Designing a nanobody against NEDD8

A leucine juts from a loop near the start of the ubiquitin-like protein NEDD8, offering a greasy side chain beside the protein's β-sheet. This protein is our target, and a nanobody is our binder.

Target sequence: MLIKVKTLTGKEIELDIEPNDKVERIKEKVEEKEGIPPPQQRLIFAGKQMNDDKTATDYKVTHHSFIYLQGKAPNSR

Starting nanobody: QVQLQESGGGLVQAGESLRLSCAASGGTFKIFLMGWFRQAPGKEREFVASIDWSDGSTYAMDFVKGRFTISRDNSKNTLYLQMNSLKPEDTAVYYCAALIQDLDSGSGEVESYWGQGTQVTVSS

Computed backbone of the complex, before any changes:
Amino acid sequence: MLIKVKTLTGKEIELDIEPNDKVERIKEKVEEKEGIPPPQQRLIFAGKQMNDDKTATDYKVTHHSFIYLQGKAPNSR
Amino acid sequence: QVQLQESGGGLVQAGESLRLSCAASGGTFKIFLMGWFRQAPGKEREFVASIDWSDGSTYAMDFVKGRFTISRDNSKNTLYLQMNSLKPEDTAVYYCAALIQDLDSGSGEVESYWGQGTQVTVSS
Repeated sequence: MLIKVKTLTGKEIELDIEPNDKVERIKEKVEEKEGIPPPQQRLIFAGKQMNDDKTATDYKVTHHSFIYLQGKAPNSR
Repeated sequence: QVQLQESGGGLVQAGESLRLSCAASGGTFKIFLMGWFRQAPGKEREFVASIDWSDGSTYAMDFVKGRFTISRDNSKNTLYLQMNSLKPEDTAVYYCAALIQDLDSGSGEVESYWGQGTQVTVSS
């Protein structure tokens, strides 16, 4: 399913994830696109910080959901 | 419509402190994240620190840890940056940014908002 990760700068990163993907796997996909190491990422959905050991389904993430990134961007935009 | 207003910038000498403020106002809204960025002359804008508005947890870059403290006053929708032990390399325009849901709009989408920037100049 396609989701978007929105950063504080308003940048949107489109990811293709599986419903059973753990949050740690979602952070790895963010790293592939933005270069931010997973330990430096905080993902927020529906006002809650997402825990690495939970899945997208556990947070009720669906197709076209927006997840918010509270991490540093590396020196890339 | 929601707006961010920054204040507290200025000219200081190395080793001195400044406190920046950024207030969100304008209608009914929900804040998800707020944070500070800075842009030095001739450099790209860089992230400094942010706060998750739901639980108050903070994230700050290592280059400012111990010197800068990000905080908030949730009742006033105001973000702060206390900058201590300032160095000439901290000279930059500092920007407040936020992810906010405008509850007066029909869309209900969370959008990025930016302040106008406030200049911080640290002389040696």

Every structure and binding outcome here comes from computation, and none is measured. Numbering runs sequentially along each chain rather than by an antibody scheme. Mutations are always in the binder, and each trial is compared with the baseline, the best design so far. The first baseline is the starting nanobody, which the model cannot place on the target with confidence.

Trial 1. Q: What happens with M34V in CDR1, T58Y in CDR2 and L99N in CDR3? A: The variant is predicted to bind worse. It shortens a methionine, enlarges a threonine and makes a leucine polar, but neither design has a reliable pose, so contacts cannot tell us which matters.

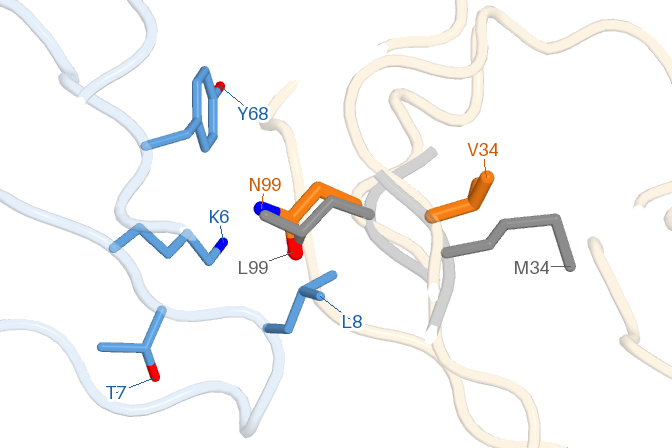
L99N and M34V near target Lys6, Thr7, Leu8 and Tyr68, with old side chains gray, new ones orange and target residues blue. Only one of the repeated predictions is pictured each time, with dashes for its possible hydrogen bonds; a bond that most other predictions lack is treated as absent in the text.

Trial 2. Q: How does Y59F in CDR2 fare with L99Y? A: Predicted binding is worse. One ring loses its hydroxyl and a leucine becomes aromatic, while the binder's placement stays uncertain.

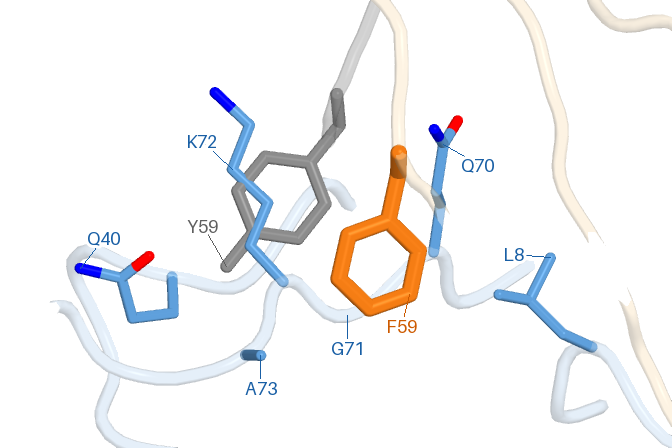
Y59F with target Leu8, Gln40 and Gln70 through Ala73.

Trial 3. Q: What about G35S in CDR1, with I51T and T58I in CDR2? A: These are also predicted to bind worse. Two positions gain a hydroxyl and one loses it, with no dependable interface to explain the result.

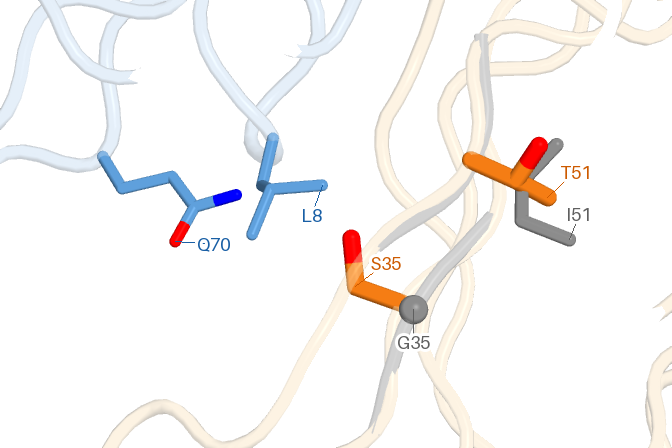
G35S and I51T near target Leu8 and Gln70, with the old binder laid onto the new pose.

Trial 4. Q: What do E111P and S112M do in CDR3? A: The pair is predicted to bind worse. Proline restricts the backbone and methionine replaces a small hydrogen-bonding side chain, but the pose remains unresolved. The starting design is still the baseline.

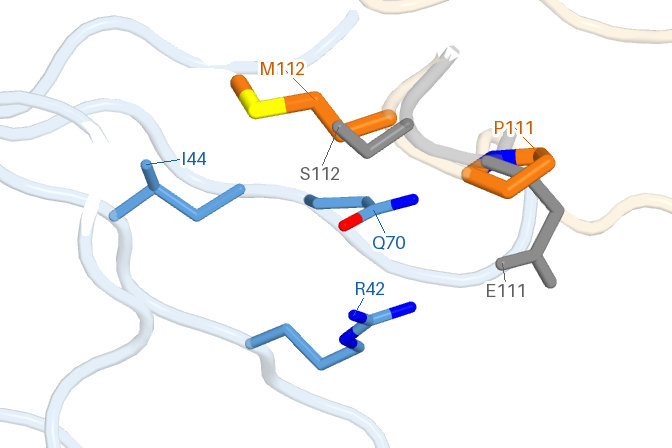
S112M and E111P near target Arg42, Ile44 and Gln70, with the old binder laid onto the new pose.

Trial 5. Q: And K30R in CDR1 with E111K? A: This design is predicted to bind better, and both mutations enter the baseline. A confident pose now appears. Yet binder Arg30 has no stable contact, and Lys111 only grazes the like-charged target Lys6, so their contacts do not explain the gain.

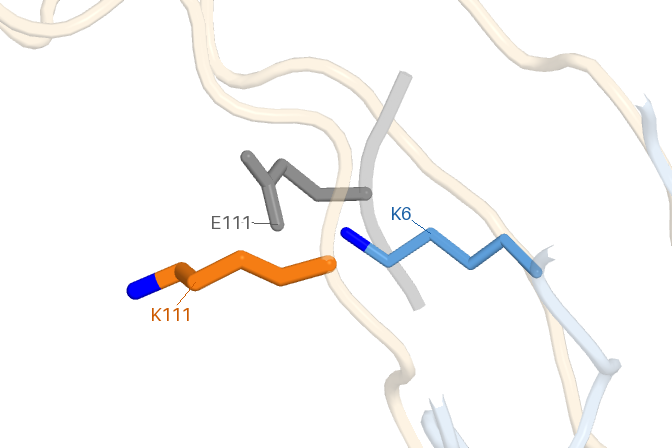
E111K beside target Lys6.

Trial 6. Q: What follows from L33P in CDR1 and I51W? A: Predicted binding is far worse, and the pose becomes uncertain. In the baseline, binder Leu33 packs against target Leu8 and Gln70, while Ile51 just brushes Gln70. Proline may remove useful packing or distort the loop, and tryptophan may be too bulky.

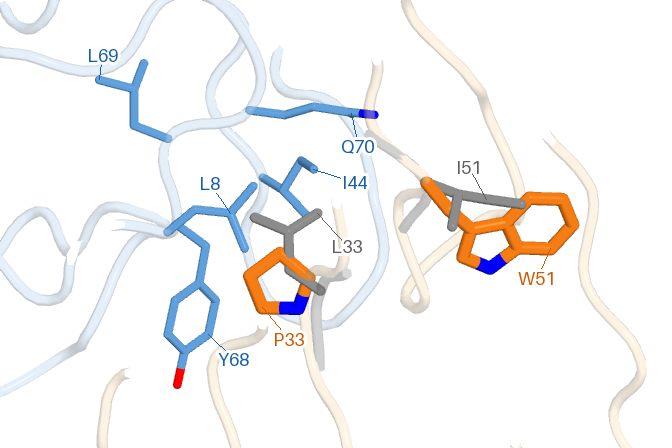
L33P and I51W laid onto the baseline pose, near target Leu8, Ile44, Tyr68 and Gln70.

Trial 7. Q: How do D52N and D55G in CDR2 combine with L99D? A: The variant is predicted to bind far worse and cannot be placed reliably. Baseline Asp52 rests on target Ile44, Asp55 makes no lasting contact, and Leu99 lies against target Lys6, Thr7, Leu8 and Tyr68. Burying a charge on that largely nonpolar patch is a plausible cause, though it is not tested alone.

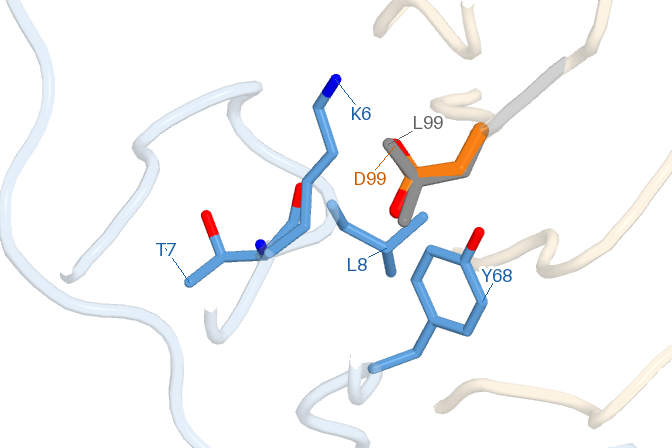
L99D laid onto the baseline pose, with target Lys6, Thr7, Leu8 and Tyr68.

Trial 8. Q: What is the effect of Y59H with S112N? A: The design is predicted to bind far worse, with no clear pose. Baseline Tyr59 covers target Gly71, and Ser112 hydrogen-bonds to the backbone of target Leu8. Histidine offers a smaller ring, and asparagine may be too long to preserve that bond.

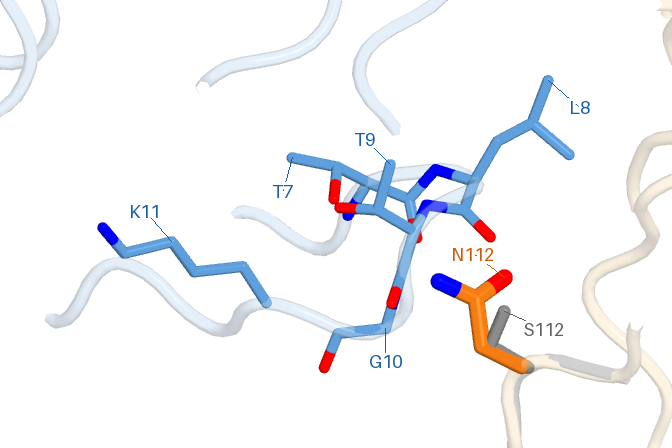
S112N laid onto the baseline pose, beside target Thr7 through Lys11.

Trial 9. Q: What about S54L and Y59S, both in CDR2? A: Binding is predicted to be worse, and the pose is again unsettled. Baseline Ser54 only skims target Gly47, while Tyr59 lies on Gly71. Glycine leaves its backbone open to a flat ring, a fit that serine probably cannot replace.

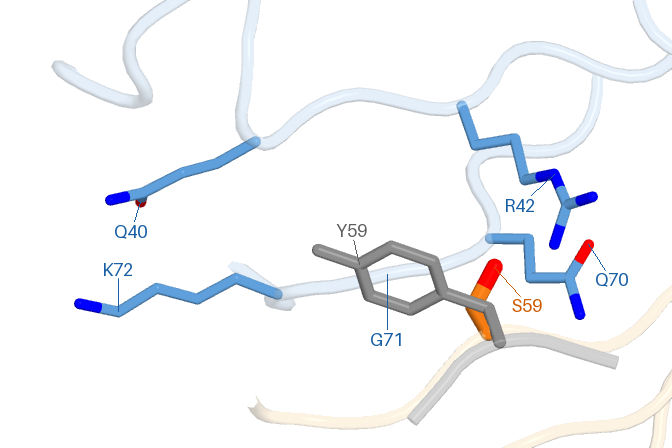
Y59S laid onto the baseline pose, near target Gln40, Arg42, Gln70, Gly71 and Lys72.

Trial 10. Q: How does F32R in CDR1 fare with I51M? A: The pair is predicted to bind worse and lacks a trustworthy pose. Baseline Phe32 packs against target Tyr68, whereas Ile51 hardly reaches Gln70. Exchanging a ring-to-ring contact for a flexible, charged side chain may be the larger cost.

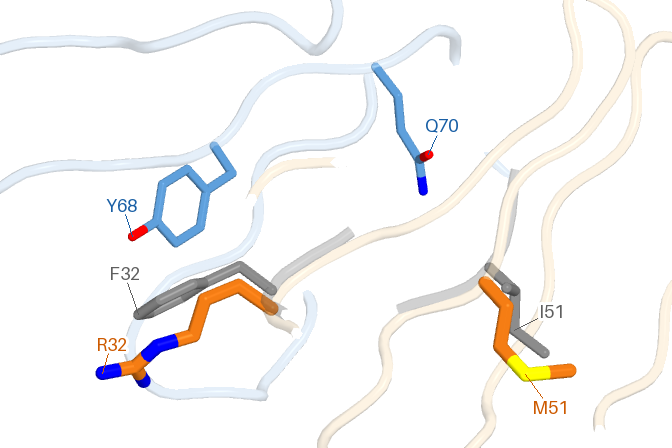
F32R and I51M with target Tyr68 and Gln70.

Trial 11. Q: What happens when G35S accompanies L99T? A: Predicted binding is far worse, with no definite placement. Baseline Gly35 lightly touches target Leu8, so serine could crowd it. Threonine also offers less nonpolar surface than Leu99 to the target patch from Lys6 to Leu8 and Tyr68.

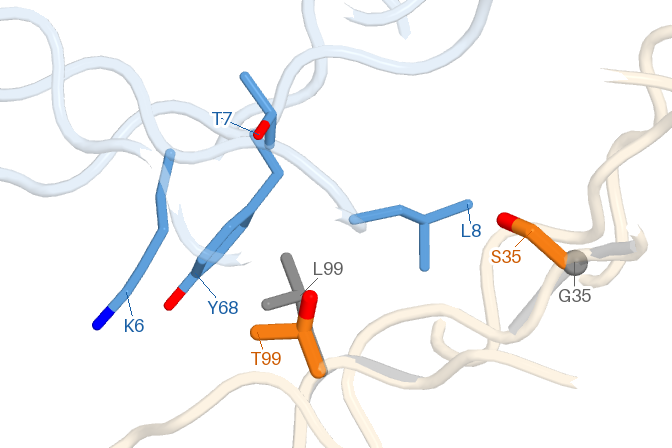
L99T and G35S laid onto the baseline pose, near target Lys6, Thr7, Leu8 and Tyr68.

Trial 12. Q: And D52N with A98G in CDR3? A: This design is predicted to bind far better, and both mutations are carried forward. Where Asp52 presses on target Ile44, Asn52 lightly touches Ile44, Gly47 and Gln70. Position 98 grazes target Leu8 before and after, and binder Ser50 gains a hydrogen bond to the Gln70 backbone. Removing a charge beside hydrophobic Ile44 may help, as may the room glycine leaves. D52N also appears in trial 7, so its partners evidently matter.

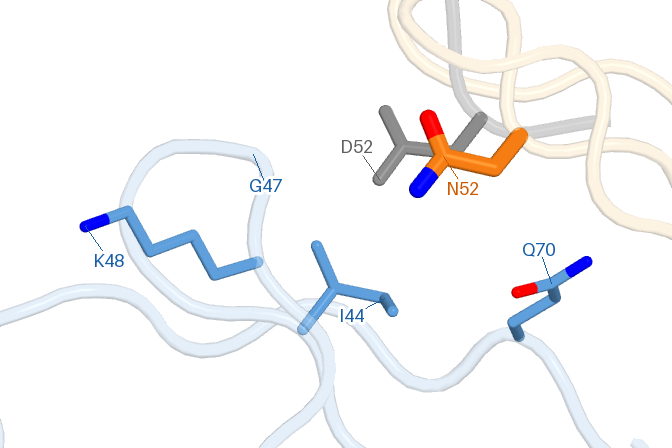
D52N with target Ile44, Gly47, Lys48 and Gln70.

Trial 13. Q: What comes of L33I with the reversions N52D and K111E? A: The variant is predicted to bind far worse. Ile33 adds target Leu8 and Ile44 to leucine's Gln70 contact, and Glu111 forms a salt bridge with target Lys6. Binder Tyr59 and Ala97 gain packing too. However, Asp52 returns to target Ile44, and three contacts vanish: binder Ser50 to the Gln70 backbone, Phe37 to Ala73, and Glu44 to Asn75. The losses apparently outweigh the gains, consistent with a preference for a neutral position 52.

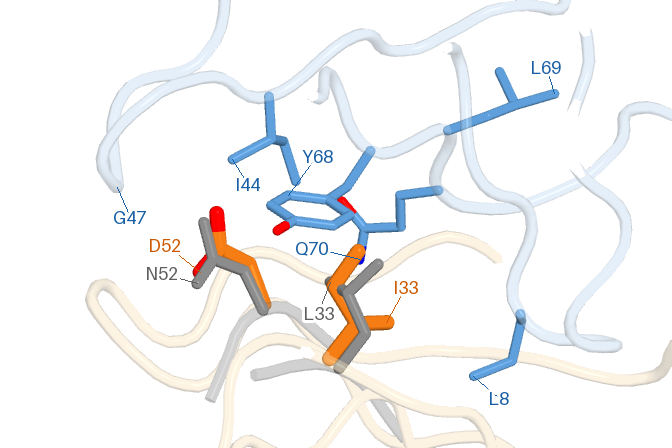
L33I and N52D near target Leu8, Ile44, Gly47, Tyr68 and Gln70.

Trial 14. Q: How do T58L, L99Y and S112W fare together? A: They are predicted to bind far worse, and the pose is no longer reliable. Baseline Thr58 bonds through its backbone to target Arg42, which leucine could in principle still do. The large rings replacing Leu99 and Ser112 may crowd the target's Leu8 loop, and tryptophan is unlikely to reproduce serine's hydrogen bond there.

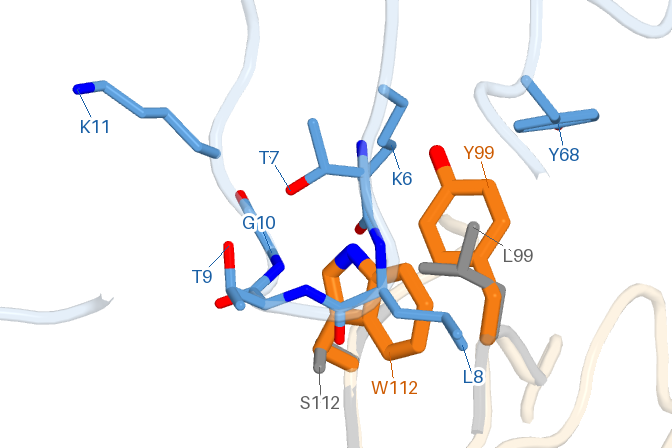
L99Y and S112W laid onto the baseline pose, beside target Lys6 through Lys11 and Tyr68.

Trial 15. Q: What about L33I with L99I and S107T in CDR3? A: This combination is predicted to bind better and becomes the baseline. Ile33 extends leucine's Gln70 contact to target Leu8 and Tyr68. Ile99 keeps Thr7, Leu8 and Tyr68 but leaves Lys6, against which binder Val110 now packs, and Ser50 adds packing on Gln70. Position 107 has no persistent contact either way. Binder Glu109 loses both a salt bridge to target Lys6 and an unfavorable approach to target Glu12. Better nonpolar fit is a reasonable inference, though no mutation is isolated.

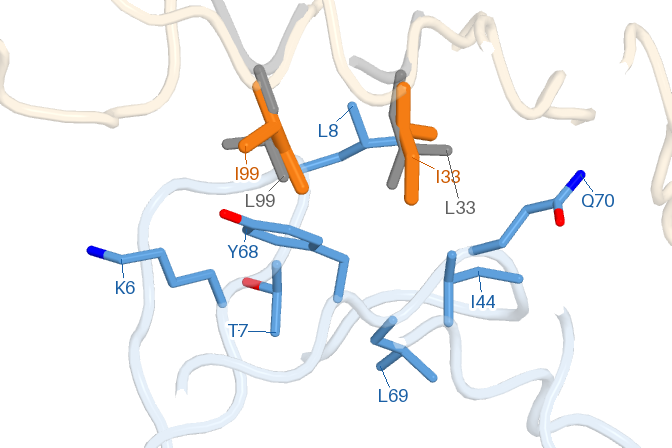
L99I and L33I near target Lys6, Thr7, Leu8, Ile44, Tyr68 and Gln70.

Trial 16. Q: What do I33A and G98A do? A: Predicted binding is far worse, and the placement becomes doubtful. Alanine is probably too short to span target Leu8, Tyr68 and Gln70 as Ile33 does, while position 98 regains a methyl group close to Leu8.

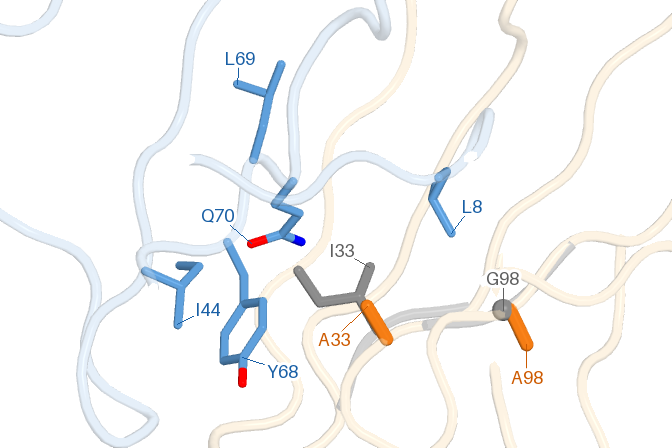
I33A and G98A laid onto the baseline pose, near target Leu8, Ile44, Tyr68 and Gln70.

Trial 17. Q: What is the result of F32Y, T58V and G98T? A: The design is predicted to bind far worse. The mutated positions keep their contacts: Tyr32 with target Tyr68, Val58 through its backbone with Arg42, and Thr98 faintly with Leu8. Elsewhere, binder Tyr59 gains a hydrogen bond to the Gln40 backbone and Ala97 packs on Leu8, but packing is lost between Ile33 and Tyr68, Ser50 and Gln70, and Val110 and Lys6. Added bulk at 98 may shift the fit, although the other mutations could contribute.

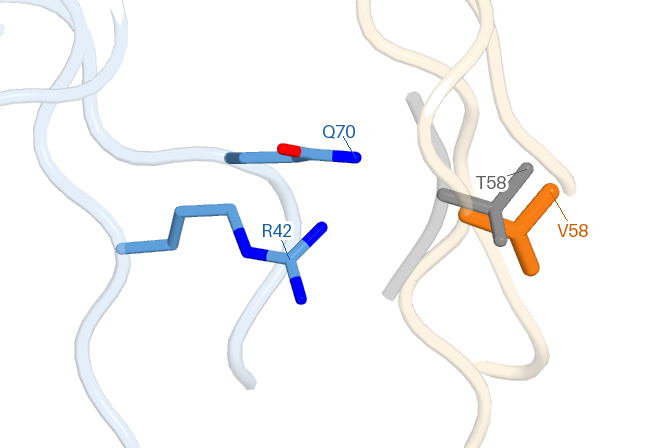
T58V with target Arg42 and Gln70.

The best design overall comes from trial 15. It carries K30R, L33I, D52N, A98G, L99I, S107T and E111K, has a confident modelled interface, and is predicted to bind far better than the start.

Final nanobody: QVQLQESGGGLVQAGESLRLSCAASGGTFRIFIMGWFRQAPGKEREFVASINWSDGSTYAMDFVKGRFTISRDNSKNTLYLQMNSLKPEDTAVYYCAGIIQDLDSGTGEVKSYWGQGTQVTVSS

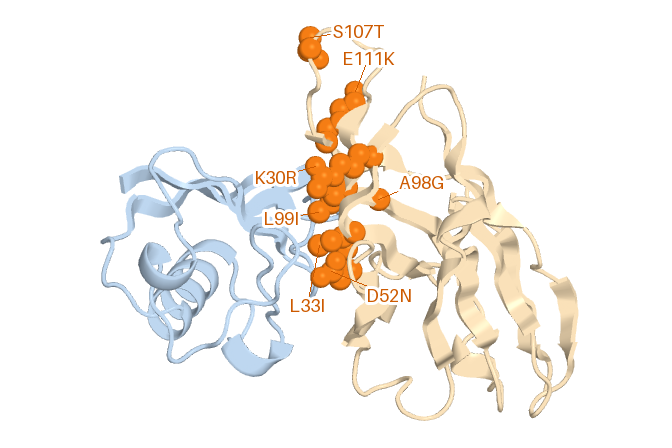
The final complex, with the target pale blue, the binder pale orange and side chains that differ from the start as orange spheres.

What does this target want? The predictions favor nonpolar cover for target Leu8 and Tyr68: branched aliphatic side chains at binder positions 33 and 99, an aromatic ring at 32, and glycine at 98. Framework Phe37 and Trp114 extend the packing to target Thr9, and Phe47 and Met61 meet Lys72. Binder Tyr59 lays its ring across target Gln40, Arg42, Gln70 and Gly71.

Around this packing, the predictions favor small, neutral polar residues that bond to the target backbone: Ser50 to Gln70, Asn52 to Gly47 in the final model, and Ser112 to Leu8. Binder positions 57, 58 and 110 add backbone hydrogen bonds to target Gln70, Arg42 and Lys6.

Because mutations always come in groups, the cautions are inferences. The predictions disfavor polar or aromatic residues at 99, proline or alanine at 33, a negative charge at 52, extra bulk at 35, 98 or 112, and replacing Tyr59. A salt bridge to target Lys6 does not appear to make up for contacts lost elsewhere.